# Design review of a nanobody against endoribonuclease L-PSP

The starting design was a 124-residue nanobody (VHH) modelled against a patch of helices and loops on endoribonuclease L-PSP from Actinomycetes. All structures and binding outcomes described here were computed rather than measured.

Target sequence: MTVTTKTAVRTTNAPQPAGPYSQGIEANGFFYTAGFGPQNPATGAVADDVAEQTRQVLRNVQAVLAERGLTMDDCVKTTVHLADLADFAEFNEAYKEFFSEPYPVRTTVGSQLANILVEIDVVAALPDGK

Starting design: EVQLLESGGGEVQPGGSLRLSCAASGFTVSNSYMSWYRQAPGKQREWVSIIDGGGVAFYAESVKGRFTISRDNAKNTLYLQMSSLRAEDTAVYYCARIAGSKSSGRTSRRRIYWGQGTLVTVKP

Folding the sequences together gives this model.
Amino acid sequence: MTVTTKTAVRTTNAPQPAGPYSQGIEANGFFYTAGFGPQNPATGAVADDVAEQTRQVLRNVQAVLAERGLTMDDCVKTTVHLADLADFAEFNEAYKEFFSEPYPVRTTVGSQLANILVEIDVVAALPDGK
Amino acid sequence: EVQLLESGGGEVQPGGSLRLSCAASGFTVSNSYMSWYRQAPGKQREWVSIIDGGGVAFYAESVKGRFTISRDNAKNTLYLQMSSLRAEDTAVYYCARIAGSKSSGRTSRRRIYWGQGTLVTVKP
């Protein structure tokens, strides 16, 4: 008999869900985040440029990871949505501030985003022994 | 050698304040994820707060608005300012460094370095 457990994580350190989804889910040795936009969780403010938006998105992801004692160095996969792929280089410079080798695998795609330039979700590996 | 030495624990009345310190050696606090954890008698160690290398801080819900994590890079020291203390804050508080091994660039192994802990008792 196989039992699978799914555990939700929630924090006020990241933007609250705007629909029927969790900020974070732990299952089967992995931790999954929602896609986060660049909203400041306290004010809702969104920066004008893609670099600062990227930093705020990744800070929002980081806040959710922290609830399970994880850091950005625990990420194994990132999925990046850019409103305009012309922003790739500027996005990438800000993105690399948050990761160390070995980097997570990454997919970057162009997507229609509602009044934001970047949205990111991640998968992280849970450590043995928690 | 990495060392973390906590201090500043003690007894305090409800509503009181304490500042915990964590003197670090063998690494630079500004280049690391630094964290506070606590463990009450008979309970699992729980996360309290974290600060990243860039100074961005996050807090567990139970302490948000009452505790502030900070560091003094010149002294290589991590702090936890605790205010509005409650009985449920009674615990041994641990300073932690969360680090990955990346010597080859292809493999990392997550490691948490723990201090010895400092006891905080909030009187009933």

Numbering runs sequentially along each chain, without an antibody scheme. Target residues are always labelled as such; all others belong to the binder.

In CDR2, D52 hydrogen-bonded to target Q62, V56 lay against target R59, and F58 covered target N13, Q62 and A63. From the framework, W47 rested on target A66 and E67, while E61 and K64 hydrogen-bonded to the loop around target T12. Y33 in CDR1 and I98 in CDR3 met target T71. Further along CDR3, S108 touched target P102 and R110 paired with target D74.

## 1. Mutant R110F

R110 in CDR3 formed a salt bridge with target D74, hydrogen-bonded to the backbone of target G69 and lay against target P127. Replacing it with phenylalanine seemed to diminish predicted affinity sharply relative to the starting design.

The mutant could not be placed reliably on the target. A phenyl ring has neither a charge nor a hydrogen-bond donor, so the loss of arginine's polar interactions was the likely cause.

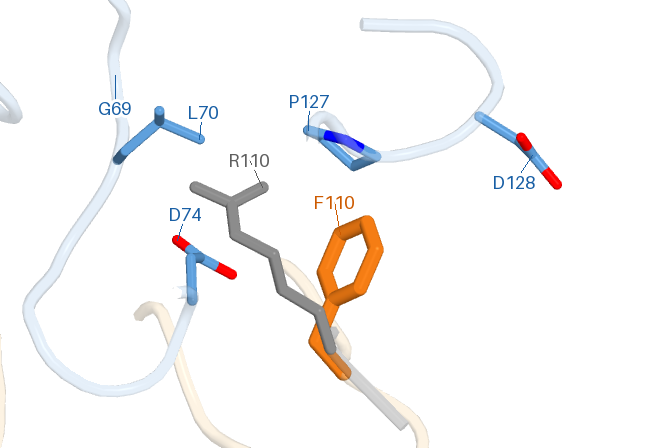
R110F laid onto the earlier design's pose, with the old side chain gray, the new one orange, and target residues including G69, D74 and P127 blue. Only one of the repeated predictions is pictured each time, with dashes for its possible hydrogen bonds; the text counts only contacts that most of the models share.

## 2. Mutant F58S, R110Y

Serine replaced F58, which covered target N13, Q62 and A63, and tyrosine replaced R110, the partner of target D74. Benchmarked against the starting design, this mutant ranked far lower for predicted binding.

No dependable pose emerged. Serine offers little packing surface and tyrosine cannot supply the salt bridge, so either replacement could have done the damage.

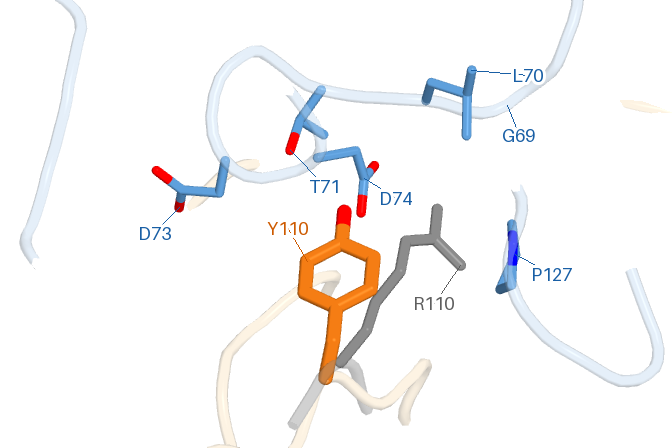
R110Y laid onto the earlier design's pose, near target G69, D74 and P127.

## 3. Mutant N31S, R111K

Neither N31 in CDR1 nor R111 in CDR3 touched the target consistently. Serine and lysine in their places produced about the same computed binding as the starting design, which was retained.

The new side chains made no lasting contact either. Mild changes away from the contact surface were probably easy to accommodate.

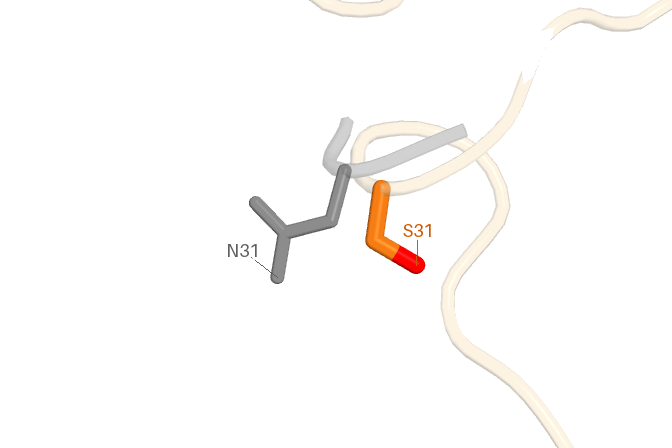
N31S, with no target residue close enough to be drawn.

## 4. Mutant S108W, R110H

Tryptophan replaced S108, which touched target P102, and histidine replaced R110, which engaged target G69, D74 and P127. When both were applied to the starting design, predicted binding fell steeply.

The mutant's placement was uncertain. Histidine is shorter than arginine and mostly uncharged at neutral pH, while tryptophan may have crowded target P102. Their effects could not be separated.

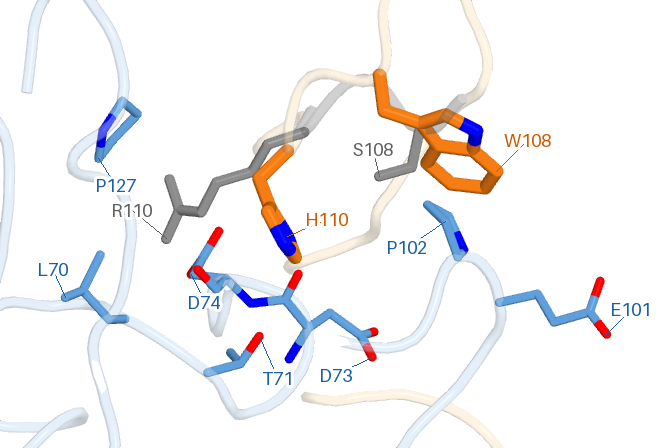
R110H and S108W laid onto the earlier design's pose, near target D74, E101, P102 and P127.

## 5. Mutant Y59L

Y59 in CDR2 hydrogen-bonded through its backbone to target N13. With leucine here, the binder was predicted to bind more strongly than the starting design, and Y59L was carried forward.

L59 kept the same bond, which needs no particular side chain. The contacts therefore did not explain the gain.

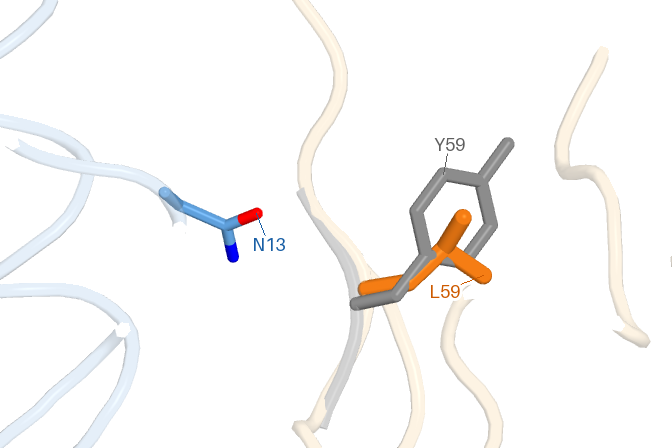
Y59L beside target N13.

## 6. Mutant Y33L

Y33 in CDR1 rested against target T71, a loop residue next to a helix. Replacing it with leucine seemed to diminish predicted affinity greatly compared with the best design so far.

There was no reliable pose to inspect. Leucine is hydrophobic but lacks tyrosine's flat ring, reach and hydroxyl, which suggested that nonpolar bulk alone was insufficient here.

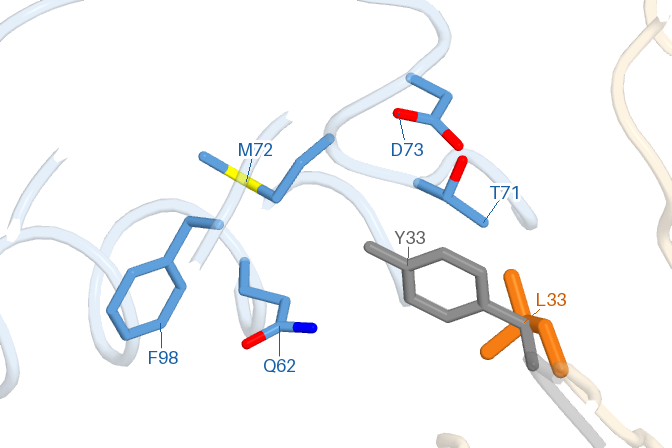
Y33L near target Q62, T71, M72 and D73.

## 7. Mutant Y33Q

Glutamine replaced Y33, whose side chain met target T71. Set against the best design so far, the mutant ranked far lower for computed binding.

Its position on the target was unresolved. Glutamine can hydrogen-bond, but it is flexible and presents no broad face for packing. Together with leucine, it pointed to a probable need for tyrosine's shape.

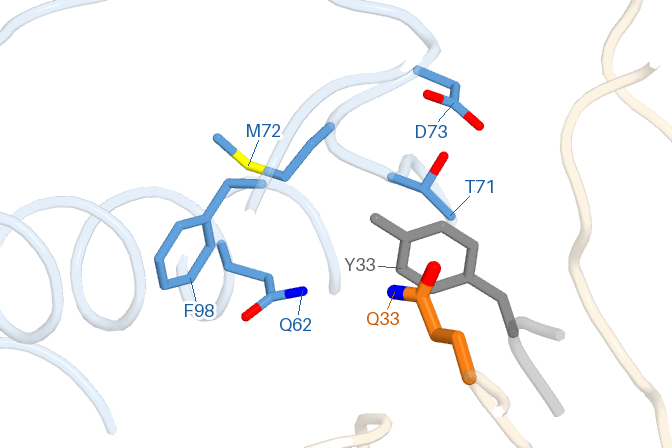
Y33Q near target Q62, T71, M72 and D73.

## 8. Mutant T107R

T107 in CDR3 only grazed target P102. Arginine at this position produced looser predicted binding than the best design so far.

R107 remained at the fringe of target P102, while K102 lost its packing against target E101. A long, positive side chain in an already basic loop may have shifted its neighbors without adding a useful contact of its own.

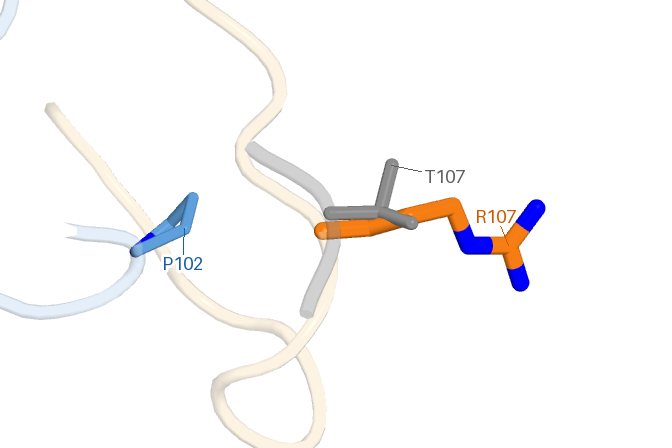
T107R beside target P102.

## 9. Mutant R110Q

Glutamine replaced R110, which linked the backbone of target G69 with the carboxylate of target D74. When this was applied to the best design so far, modelled binding went down sharply.

No trustworthy pose was found. Glutamine can donate hydrogen bonds but is shorter and neutral. Every mutant lacking R110 had fared badly, consistent with a need for its positive charge and reach.

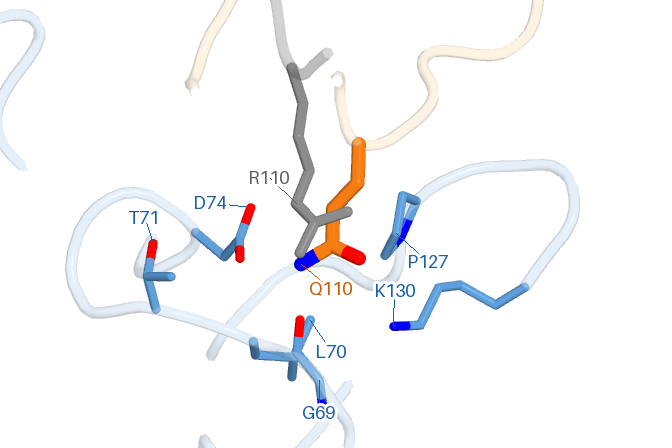
R110Q laid onto the earlier design's pose, near target G69, D74 and P127.

## 10. Mutant V56Y, G105H

V56 in CDR2 lay against target R59, and G105 in CDR3 brushed target E101 and P102. With tyrosine and histidine in their places, the binder was expected to bind less strongly than the best design so far.

Y56 kept the packing and added a hydrogen bond to target R59, and H105 gained one to target E101. These contacts did not account for the decline, and neither replacement was tested alone. Exposed hydrogen bonds compete with water and may not have repaid the extra bulk or the loss of a flexible glycine.

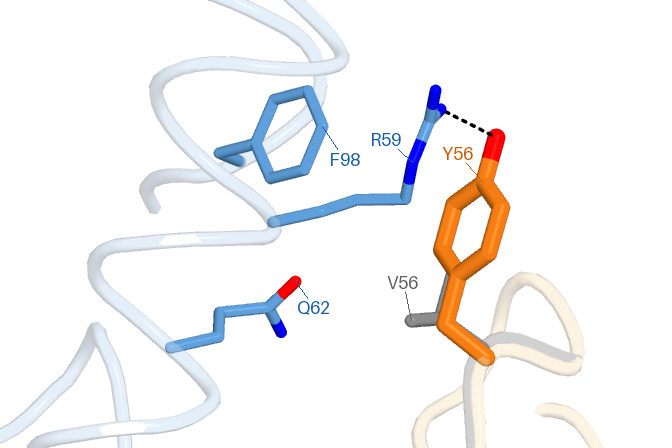
V56Y near target R59, Q62 and F98.

## 11. Mutant D52Q

D52 in CDR2 hydrogen-bonded to Q62 on a target helix. Its replacement by glutamine appeared to lower predicted affinity relative to the best design so far.

Q52 still bonded to target Q62, so no missing contact explained the result. The short, charged aspartate may have been a better acceptor, with less flexibility to lose on binding.

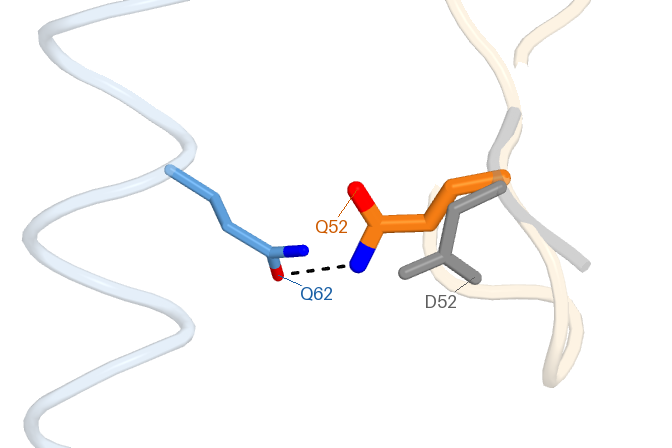
D52Q beside target Q62.

## 12. Mutant F58Y

Tyrosine replaced F58, adding a hydroxyl to the ring that covered target N13, Q62 and A63. Benchmarked against the best design so far, the mutant ranked lower for predicted binding.

Y58 stayed against target Q62 and A63 and hydrogen-bonded to the backbone of target R59, while Y33 gained a bond to target Q62. However, the ring left target N13, and S108 left target P102. Accommodating the hydroxyl may have shifted the binder, costing more in packing than the new bonds returned.

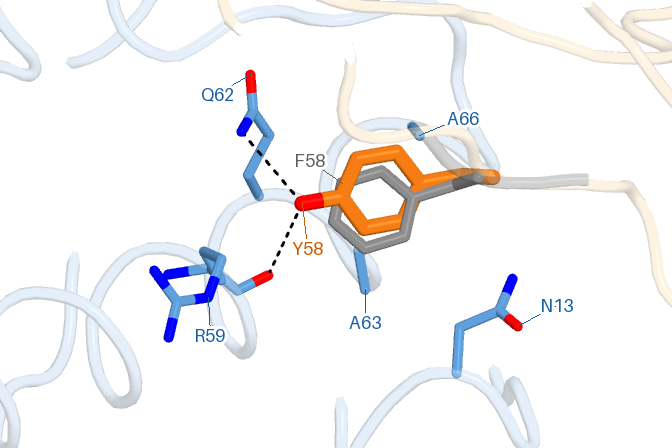
F58Y among target N13, R59, Q62 and A63.

## 13. Mutant K102Y

K102 in CDR3 lay along the target loop at E101 and P102. Compared with the best design so far, tyrosine here produced weaker computed binding.

Y102 touched the same residues, but elsewhere E61 lost its hydrogen bond to the backbone of target T12. Lysine's charge may also have suited the acidic target E101, even without a salt bridge.

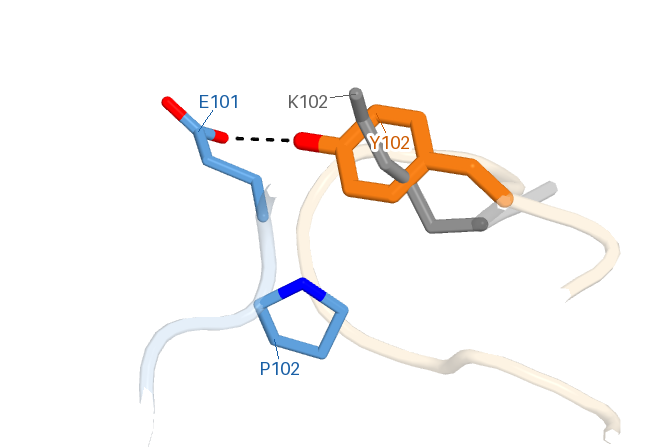
K102Y beside target E101 and P102.

## 14. Mutant G54S, R106F

Serine replaced G54 in CDR2, which had no persistent target contact, and phenylalanine replaced R106 in CDR3, which skimmed target P102. When the pair was applied to the best design so far, predicted binding went up. Both were carried forward alongside Y59L.

S54 gained no stable contact and F106 still only skimmed target P102, leaving the improvement unexplained. Serine might have steadied CDR2, or removing a charge might have eased repulsion within CDR3, but neither could be credited alone.

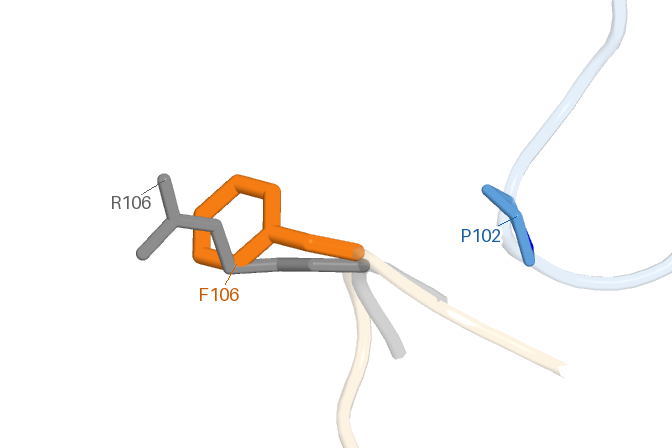
R106F beside target P102.

## 15. Mutant Y33D

Aspartate replaced Y33, which leaned on target T71. With this replacement, the binder was predicted to bind far less strongly than the best design so far.

No convincing pose resulted. As with leucine and glutamine, losing the aromatic side chain was the likely problem. A negative charge near target D73 may have compounded it.

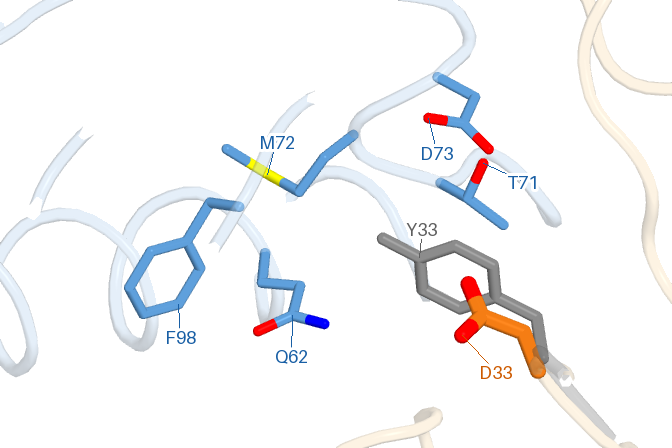
Y33D laid onto the earlier design's pose, near target Q62, T71 and D73.

## 16. Mutant G100Y

G100 in CDR3 made no regular contact with the target. Replacing it with tyrosine seemed to enhance predicted affinity over the best design so far, and G100Y was kept.

Y100 packed against target T71, D73 and D74 and hydrogen-bonded to target T71 and D74. Y33 also gained packing and a hydrogen bond with target D73. The new ring probably filled unused space, bringing a neutral hydrogen-bond donor to an acidic patch already held by Y33 and R110.

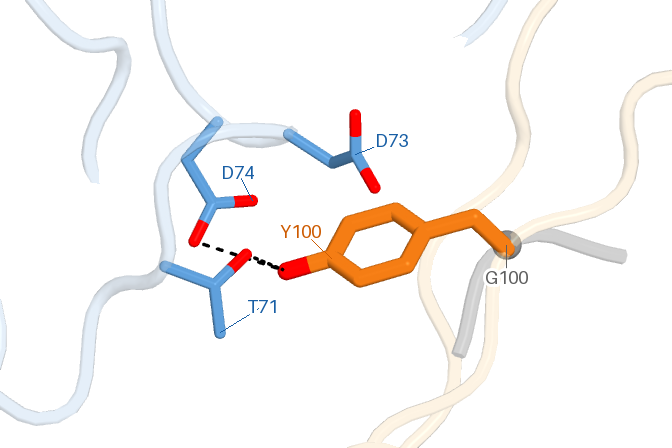
G100Y beside target T71, D73 and D74.

## 17. Mutant F58V

Valine replaced F58, whose ring spanned target N13, Q62 and A63. Judged against the best design so far, the mutant ranked lower for modelled binding.

V58 touched target N13, A63 and A66 but no longer reached target Q62. The smaller, branched side chain probably covered the helix less well. Like tyrosine, it preserved only part of phenylalanine's footprint.

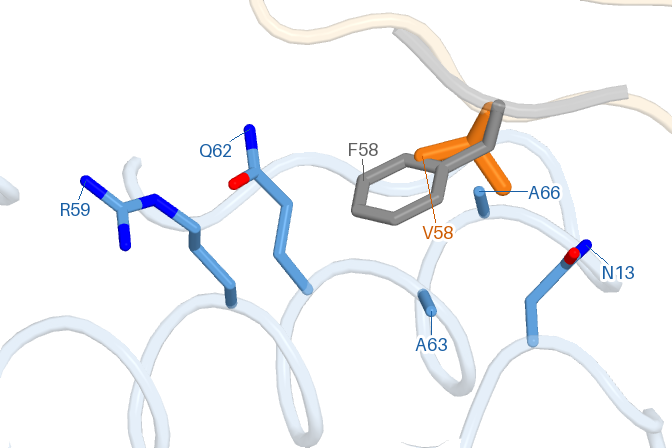
F58V among target N13, Q62, A63 and A66.

## 18. Mutant Y100D

Y100 lay over target T71, D73 and D74, with hydrogen bonds to target T71 and D74. Aspartate in its place produced much looser predicted binding than the best design so far.

D100 touched only target D73, bringing like charges together, and Y33 lost its packing and hydrogen bond there. E61 gained contact with target T11, but this did not compensate. Repulsion and the loss of tyrosine's contacts probably both contributed.

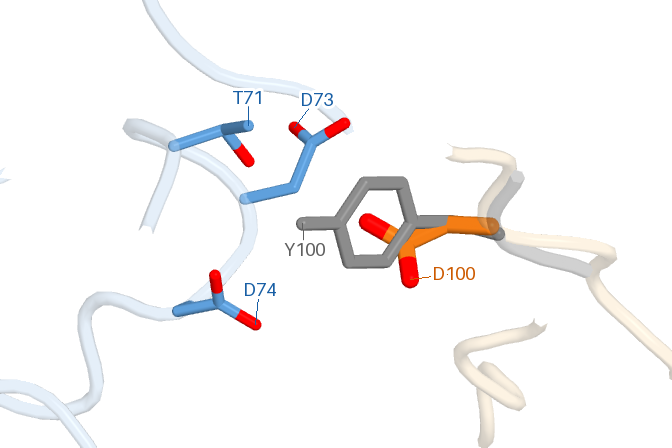
Y100D beside target T71, D73 and D74.

## The resulting design and what the target wants

The best design overall was mutant 16, carrying G54S, Y59L, G100Y and R106F. It ranked far above the starting design for predicted binding, and its interface was modelled with confidence.

Final design: EVQLLESGGGEVQPGGSLRLSCAASGFTVSNSYMSWYRQAPGKQREWVSIIDGSGVAFLAESVKGRFTISRDNAKNTLYLQMSSLRAEDTAVYYCARIAYSKSSGFTSRRRIYWGQGTLVTVKP

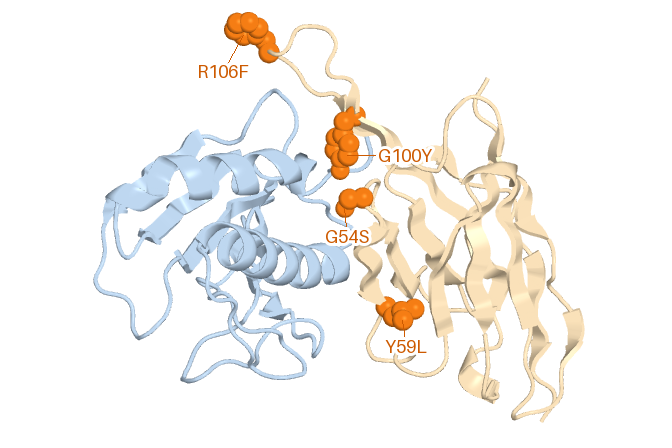
The whole final complex, with the target pale blue, the binder pale orange and the side chains that differ from the start as orange spheres.

Around target T71, D73 and D74, the predictions favored tyrosines at binder positions 33 and 100, combining packing with hydrogen bonds, and arginine at 110, reaching both target D74 and the backbone of target G69. Every large loss involved replacing one of these residues.

At the helix bearing target Q62, they favored a short acidic acceptor at binder position 52 and phenylalanine at 58. Beside target E101, lysine was preferred to tyrosine at binder position 102. Leucine at 59 and the S54 and F106 pair helped without a clear structural reason. W47, E61, K64 and I98 also formed part of the interface but were never varied.

The predictions argued against aspartate facing the acidic patch, smaller nonaromatic residues at binder position 33, neutral residues at 110 and arginine at 107. They did not consistently reward extra hydrogen bonds, favoring them where they came with added packing and left the main anchors in place.